The binder covers a patch of β-strands, with the adjoining helices and loops, on a type II toxin-antitoxin system RelE/ParE family toxin. This surface mixes hydrophobic side chains with acidic and other polar ones. The binder is a 120-residue nanobody, and both chains are numbered sequentially. Every structure and binding outcome here comes from computation, not measurement.

Target sequence: MAEYHLEIGRSAERELENLEPRLGRRILASIETLASVPRPRQARKLVGSANSFRLRIGQYRVLYQVDDNTRIVTVVAIGHRRDIYR

Starting binder sequence: QVQLVESGGALVQPGGSLRLSCAASGFTVSDYSMSWYRQAPGKEREWVAAISRYLGIISYEDSVKGRFTISRDDARNTVYLQMNSLKPEDTAVYYCARFEFRGGRNLLYWGQGTQVTVSS

Predicted starting complex, target first:
């Protein structure tokens, strides 16, 4: 069983706090599962990166990194799918 | 200057308990994710426990769950690792670490370590 330290970056924290409470809790619950399963089937590896991933939750995208050496999953950003093109 | 000073390591018998302390200076521990790692002789350093900056989310490596407790005392700017039901395989140098994600990179700042030995 793999267990990772979950780090939520300051940008992702701000986005979570700006969401409607029910949506924010739903996204956070999905993020918390990354500590046990850092590479779920529904996650997509980002092009040009060895350790960065995207997880889709409704209209939202969670960008995160996995460091297996230090066992840290870092949520880098959370954004609506329209904002991901910025 | 950022400093992390671990203490509390000792020689104990199997089944015993220890509390490790990580006194921080140069930063506020609640502003960062804090963690414990350990390194046994001849092995790679491995993660043990963490308390995240955001919401204080606590996580543990599977082999220590239920025996170890990480905690933070903001007034003393100190992180603790309470270790109960110690086993010989817990023998290692224990390191405190500060984690920061900055400039697209994970930055870990390490303490000097404290020796824990579990032996009859």
């Amino acid at each position: 069983m793999a267990e990772y330290h979950l780090e939520i970056g300051r940008s992702a924290e701000r986005e979570l706090e700006n969401l409607e409470p029910r949506l924010g809790r739903r996204i956070l619950a999905s993020i918390e599962t990354l500590a046990s399963v850092p590479r779920p089937r529904q996650a997509r590896k980002l092009v040009g990166s060895a350790n960065s991933f995207r997880l889709r939750i409704g209209q939202y995208r969670v960008l995160y990194q996995v460091d297996d050496n230090t066992r840290i999953v870092t949520v880098v950003a959370i954004g609506h799918r329209r904002d991901i093109y910025r | 200057q950022v400093q992390l000073v671990e203490s509390g390591g000792a020689l104990v018998q199997p089944g015993g308990s220890l509390r490790l302390s990580c006194a921080a200076s140069g930063f506020t521990v609640s502003d960062y994710s804090m963690s414990w790692y350990r390194q046994a002789p001849g092995k790679e350093r491995e993660w043990v426990a963490a308390i995240s900056r955001y919401l204080g989310i606590i996580s543990y490596e599977d082999s220590v769950k239920g025996r170890f407790t990480i905690s933070r005392d903001d007034a003393r700017n100190t992180v603790y690792l309470q270790m109960n039901s110690l086993k010989p395989e817990d023998t290692a140098v224990y390191y405190c670490a500060r984690f920061e994600f900055r400039g697209g990179r994970n930055l870990l700042y390490w303490g000097q370590g404290t020796q824990v030995t579990v032996s009859s």

At the start, the binder's CDR2 meets the target around I8, R10, E13 and L16, while CDR3 lies across strand residues including I72, T74 and V76. CDR1 hydrogen-bonds to target E7 and R10, and the framework covers target E3 to H5, T70 and R71. Each mutant is compared with the parent sequence, meaning the best design up to that point, and its swaps are carried forward only where stated.

Applied to this binder, L108P is predicted to be highly detrimental to binding. In the parent sequence, CDR3 residue L108 rests against target T70 and I72, whereas the mutant cannot be placed reliably on the target. Proline may both remove that packing and distort the backbone.

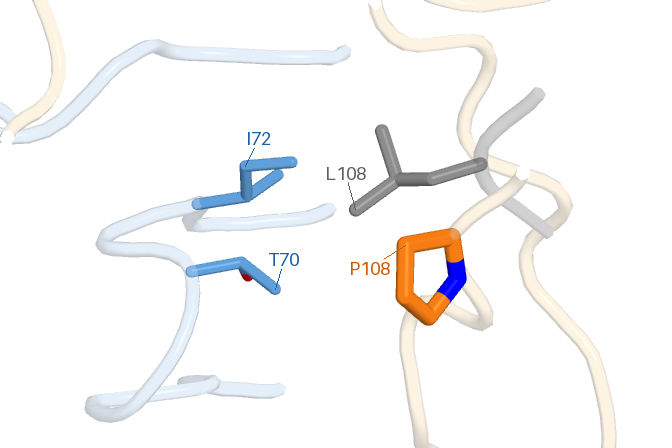
L108P beside target T70 and I72, with the old side chain in gray, the new one in orange and target residues in blue. Throughout, dashed lines are the polar contacts of just the one model drawn; the text counts only contacts that most of the models share.

In silico, R53K should sharply lower affinity. R53 in CDR2 forms a salt bridge with target E13, hydrogen-bonds to the backbone of I8 and lies against R10 despite their like charges. Lysine keeps the charge but yields no dependable complex, suggesting that the reach and hydrogen-bonding geometry of arginine matter.

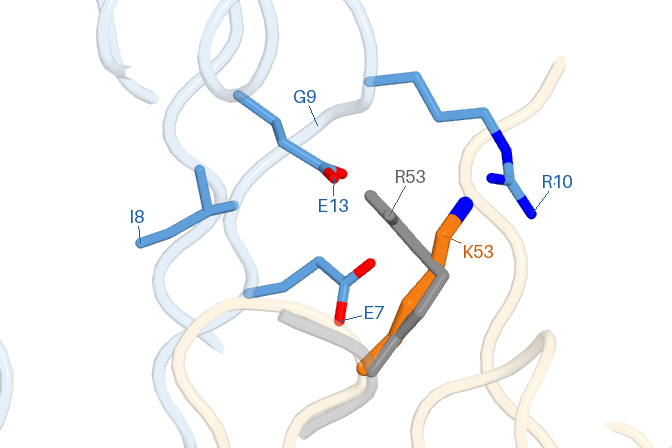
R53K laid onto the parent pose, near target I8, R10 and E13.

The N106P mutant seems, by prediction, to bind far less strongly than the parent sequence. N106 in CDR3 hydrogen-bonds to target T74, and with proline the binding mode becomes uncertain. Loss of the polar side chain, a constrained loop or both could be responsible.

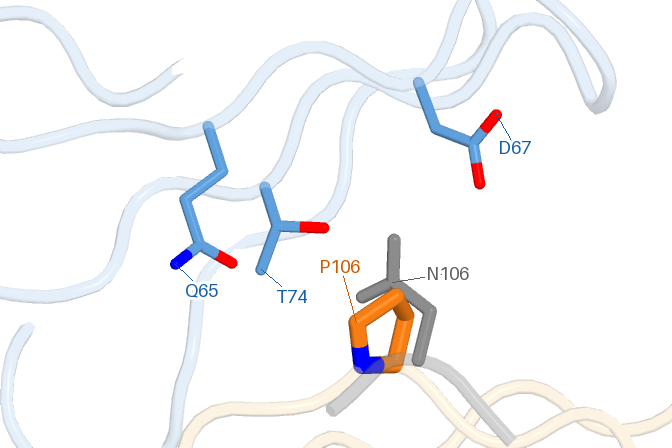
N106P with target Q65, D67 and T74.

The computed verdict on N106L is greatly reduced binding. Leucine is close to asparagine in size and lacks proline's backbone restriction, yet it too leaves the binder without a convincing placement. This points to a need for the amide that bonds to target T74.

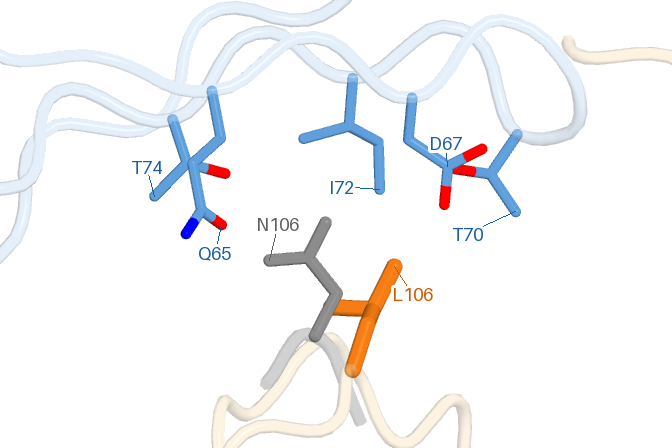
N106L superposed on the parent pose, near target Q65, I72 and T74.

Under L55R, predicted affinity goes up. L55 in CDR2 only grazes target L28, whereas arginine packs against it and forms a salt bridge with target E17. Binder Y54 also gains contact with L28. A long, positively tipped side chain plausibly suits this mixed hydrophobic and acidic surface, and the swap enters the parent sequence.

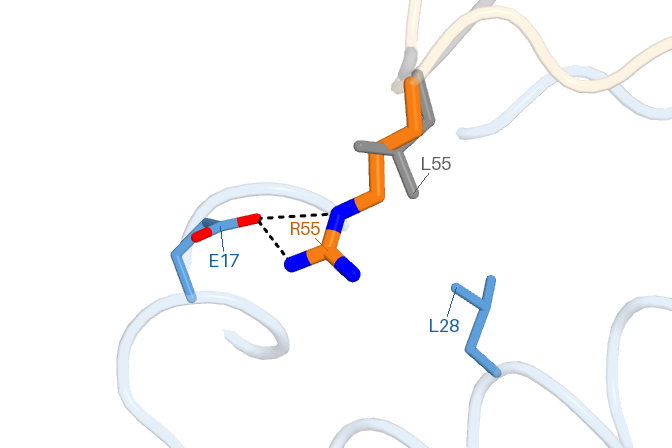
L55R with target E17 and L28.

In this new parent sequence, Y54R is predicted to be severely detrimental to binding. The CDR2 tyrosine sits against target I8, E13, L16 and L28 and hydrogen-bonds to E17, but no reliable pose emerges with arginine. Despite the nearby glutamates, this partly hydrophobic site appears to prefer a ring to a flexible, charged chain.

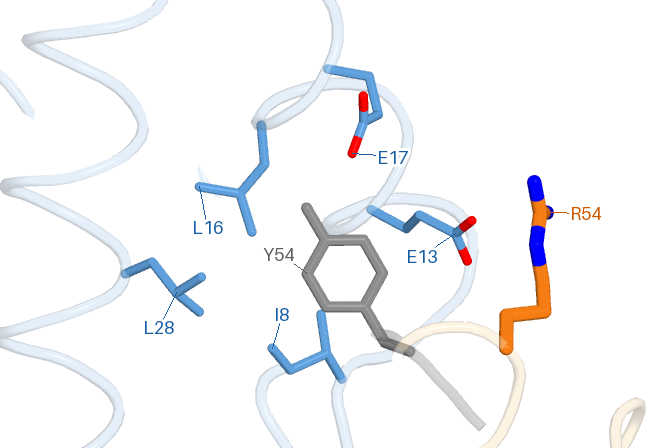
Y54R laid onto the parent pose, among target I8, E13, L16, E17 and L28.

In silico, R53S should weaken binding greatly. The mutant has no well-defined position on the target. Serine is probably too short to reproduce arginine's bonds to target E13 and the I8 backbone, and it also lacks the charge.

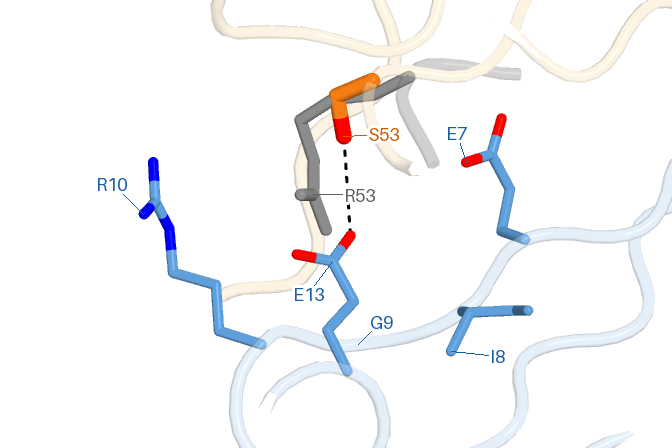
R53S with target E7, I8, R10 and E13.

The mutant combining F99S and L107I appears in the model to bind more strongly than the parent sequence. In CDR3, S99 trades phenylalanine's packing against target E7 and I72 for a hydrogen bond to E7, and binder N106 gains contact with I72. Residue 107 makes no lasting target contact before or after. Neither swap can be credited alone, and both are kept.

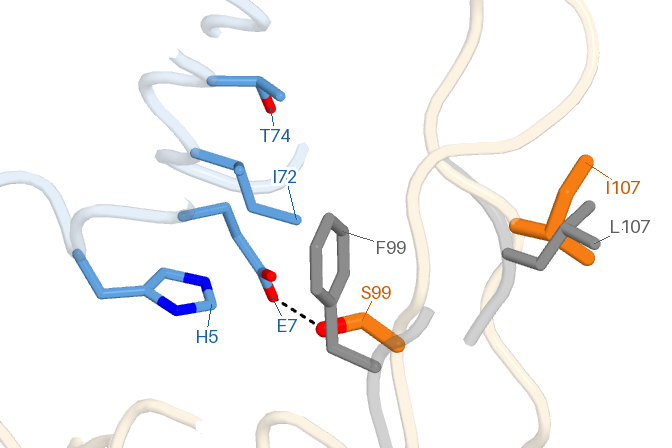
F99S and L107I with target H5, E7, I72 and T74.

The predicted verdict on Y54I with S99I is improved binding. I99 gives up the hydrogen bond to target E7 but packs against H5, E7 and I72. I54 keeps target I8 and E13 while losing L16, L28 and the bond to E17. Elsewhere, binder R53 gains a salt bridge to E7 and binder I57 meets E32, while binder R55 loses its bridge to E17. These mixed changes do not show which swap helps, and both are carried forward.

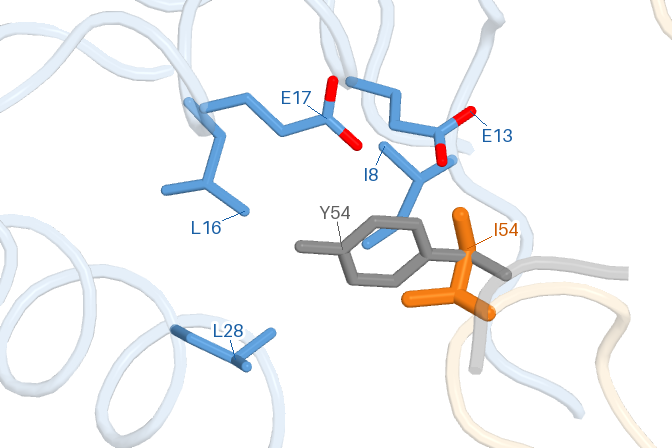
Y54I with target I8, E13, L16, E17 and L28.

Under R55L and I99R together, modelled affinity falls steeply. In the parent sequence, R55 lies against target L28 and I99 against H5, E7 and I72; the mutant's contacts cannot be assigned with confidence. Arginine may be hard to accommodate against the strands, but the return to leucine at 55 could also contribute.

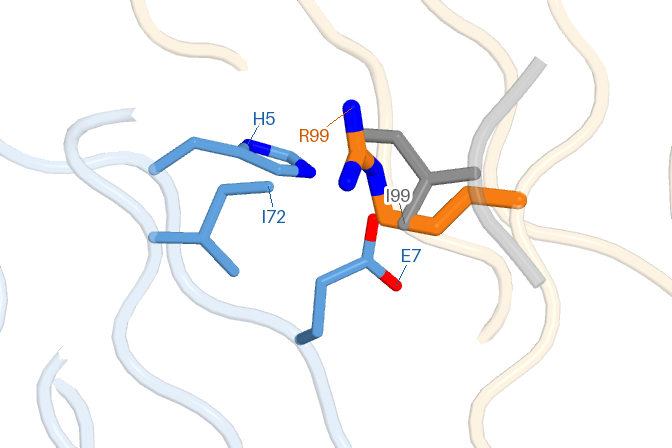
I99R with target H5, E7 and I72.

Applied together, A50Y and R55V are predicted to be very harmful to binding. The small A50 in CDR2 touches target H5, and R55 reaches L28, but the mutant settles into no credible pose. Tyrosine may crowd H5 and valine may fall short of L28, although their effects cannot be separated.

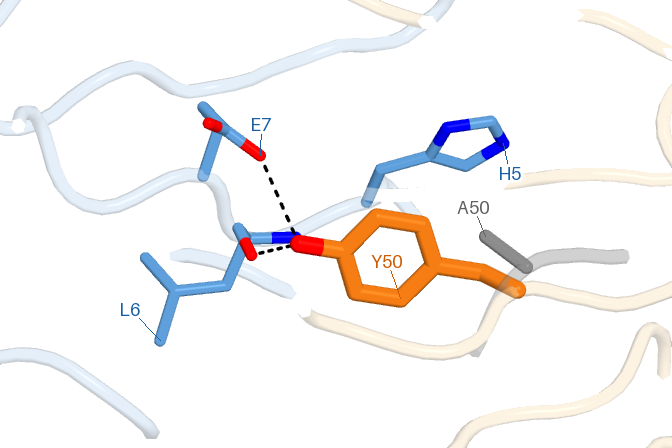
A50Y with target H5, L6 and E7.

In silico, R53D should lower affinity. Aspartate loses the salt bridges to target E7 and E13 and the bond to the I8 backbone, and it places a negative charge near E7. Binder D31 also loses its bond to target R10. New contacts, including a salt bridge from binder R55 to E13, may partly compensate, but arginine again appears the better match.

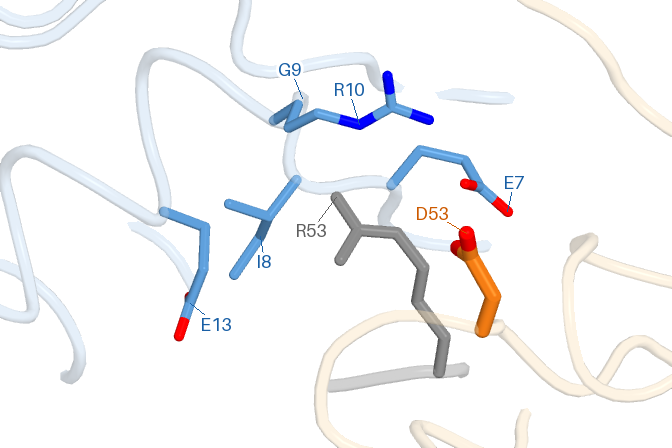
R53D with target E7, I8, R10 and E13.

By prediction, the I54Y mutant seems to bind more strongly than the parent sequence. Tyrosine retains target I8 and E13 and regains L16 and L28. This broader packing apparently outweighs losses elsewhere, including the salt bridge from binder R53 to target E7, and the swap is kept. The result differs from the earlier F99S and L107I mutant only by S99I, which implies that isoleucine at 99 drives the gain seen when it is paired with Y54I.

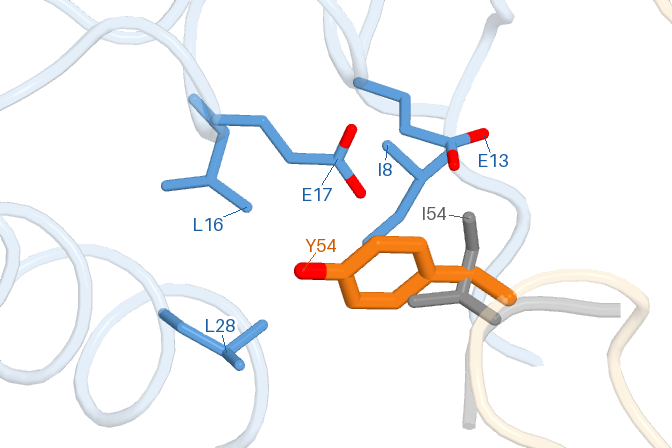
I54Y with target I8, E13, L16, E17 and L28.

The computed verdict on N106E is much weaker binding. N106 now packs against target I72 as well as bonding to T74, and glutamate leaves the complex poorly defined. Polarity alone seems insufficient, perhaps because glutamate is longer, is charged and cannot donate a hydrogen bond as the amide can.

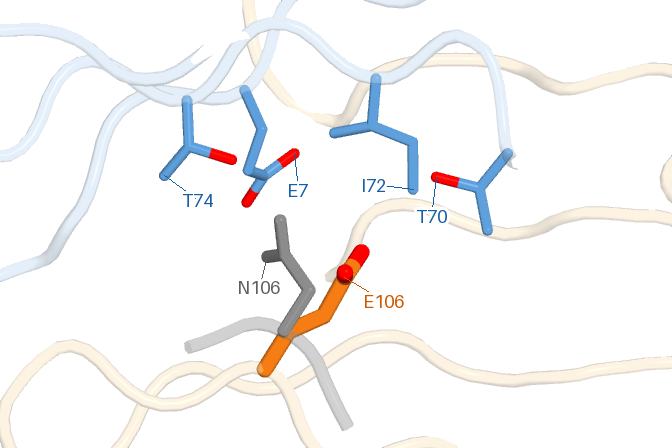
N106E with target E7, T70, I72 and T74.

Under Y54H and R55L, expected affinity goes down. H54 keeps target I8 and E13 and adds a hydrogen bond to E13, but no longer reaches L16 or L28. L55 only brushes L28. Thinner coverage of these helical leucines is a likely cause, to which either swap may contribute.

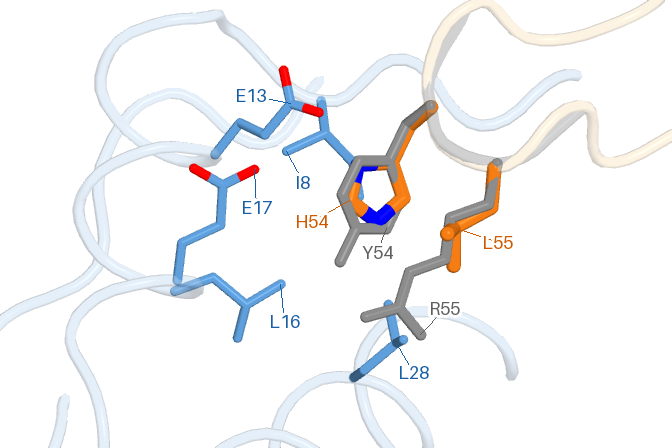
Y54H and R55L with target I8, E13, L16 and L28.

Applied to the parent sequence, Y32R with F101W is predicted to be detrimental to binding. In CDR3, W101 keeps phenylalanine's contacts with target T74 and V76 and adds Q65. In CDR1, Y32 has no persistent target contact, whereas R32 brings a positive charge near target R10. Repulsion may outweigh the added packing, though neither swap is tested alone.

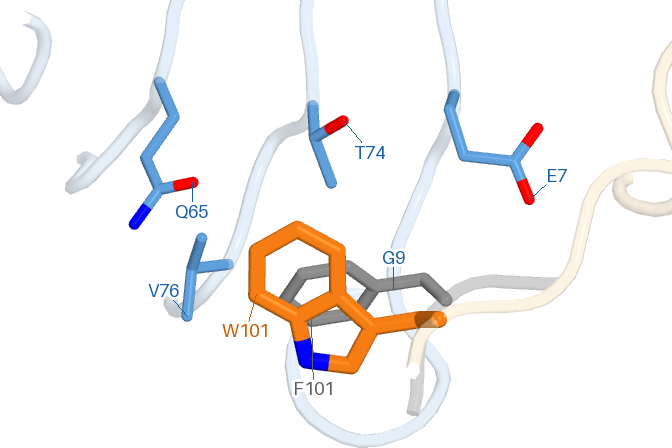
F101W with target Q65, T74 and V76.

In silico, S33R with Y54L should lower affinity substantially. S33 in CDR1 hydrogen-bonds to target H5 and E7, and Y54 spans I8, E13, L16 and L28. No trustworthy arrangement is found for the mutant. Arginine may be too large for the serine's site, while leucine may cover less surface than tyrosine.

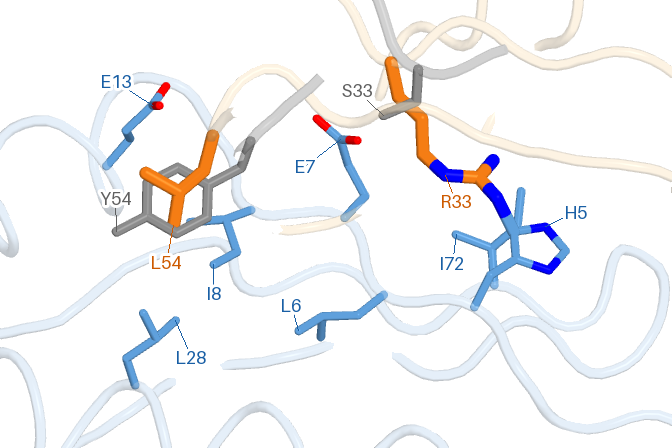
S33R and Y54L with target H5, E7, I8, E13 and L28.

The S33Y mutant appears in the model to bind far less strongly than the parent sequence. Replacing the serine that bonds to target H5 and E7 is enough by itself to make the pose uncertain. Tyrosine also carries a hydroxyl, but its ring probably cannot fit so close to the strand.

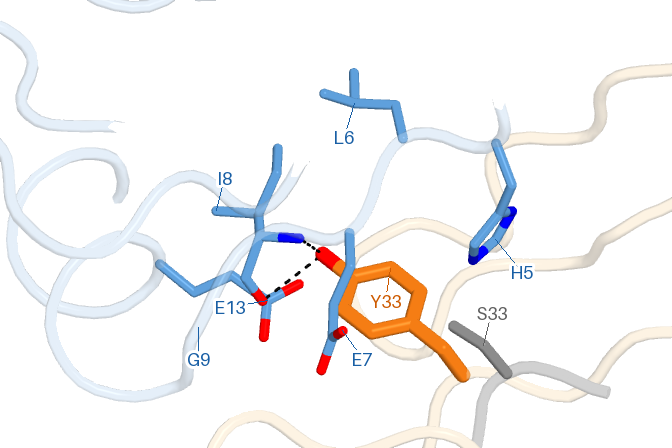
S33Y with target H5, L6, E7 and I8.

The predicted verdict on Y54H with I57L is essentially unchanged binding. H54 touches target I8 and L28 but loses E13 and L16. Nearby in CDR2, L57 packs against target E32, which isoleucine only skims, and the backbone of binder Y60 gains a hydrogen bond to target E3. Gains and losses may cancel, and the parent sequence is retained.

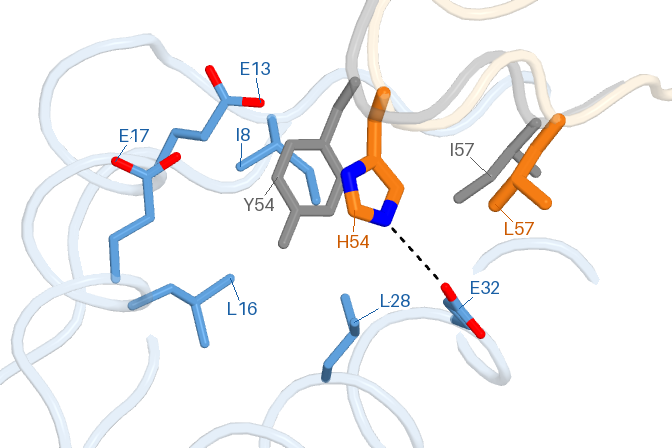
Y54H and I57L with target I8, E13, L16, L28 and E32.

The best design overall differs from the start by L55R, F99I and L107I. It is predicted to bind far better, and its interface is modelled with confidence.

Final binder sequence: QVQLVESGGALVQPGGSLRLSCAASGFTVSDYSMSWYRQAPGKEREWVAAISRYRGIISYEDSVKGRFTISRDDARNTVYLQMNSLKPEDTAVYYCARIEFRGGRNILYWGQGTQVTVSS

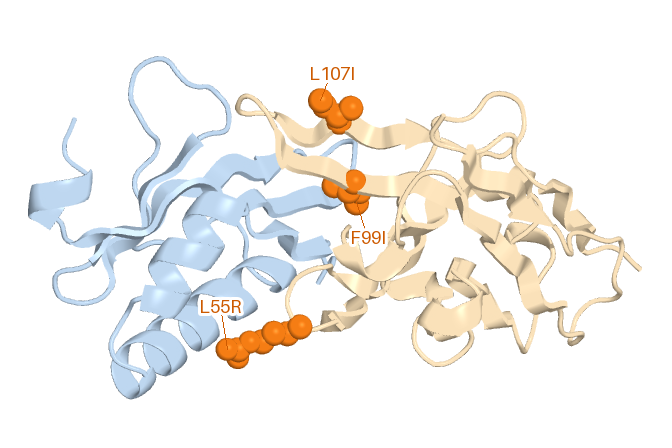
The final complex, with the target in pale blue, the binder in pale orange and side chains that differ from the start as orange spheres.

On the helical side of this target, the predictions favor arginine at binder position 53, bonding to target E13 and the I8 backbone, and tyrosine at 54, covering I8, E13, L16 and L28. Histidine at 54 keeps pace only in the mutant that also carries I57L. Arginine is preferred to leucine at 55, where it packs against L28 even after its salt bridge to E17 is gone.

Along the strands, the predictions favor a small polar serine at binder position 33 for target H5 and E7, a hydrophobic isoleucine at 99 for I72, and the neutral amide of asparagine at 106 for T74. Binder A50 and F101 supply further packing, while framework Y37, W47 and K65 contact the target but are never varied.

The single swaps to avoid are lysine, serine or aspartate at 53, arginine or isoleucine at 54, tyrosine at 33, proline, leucine or glutamate at 106, and proline at 108. Less firmly, because the evidence comes from paired swaps, the predictions also disfavor bulk at 50 and arginine at 32, 33 or 99.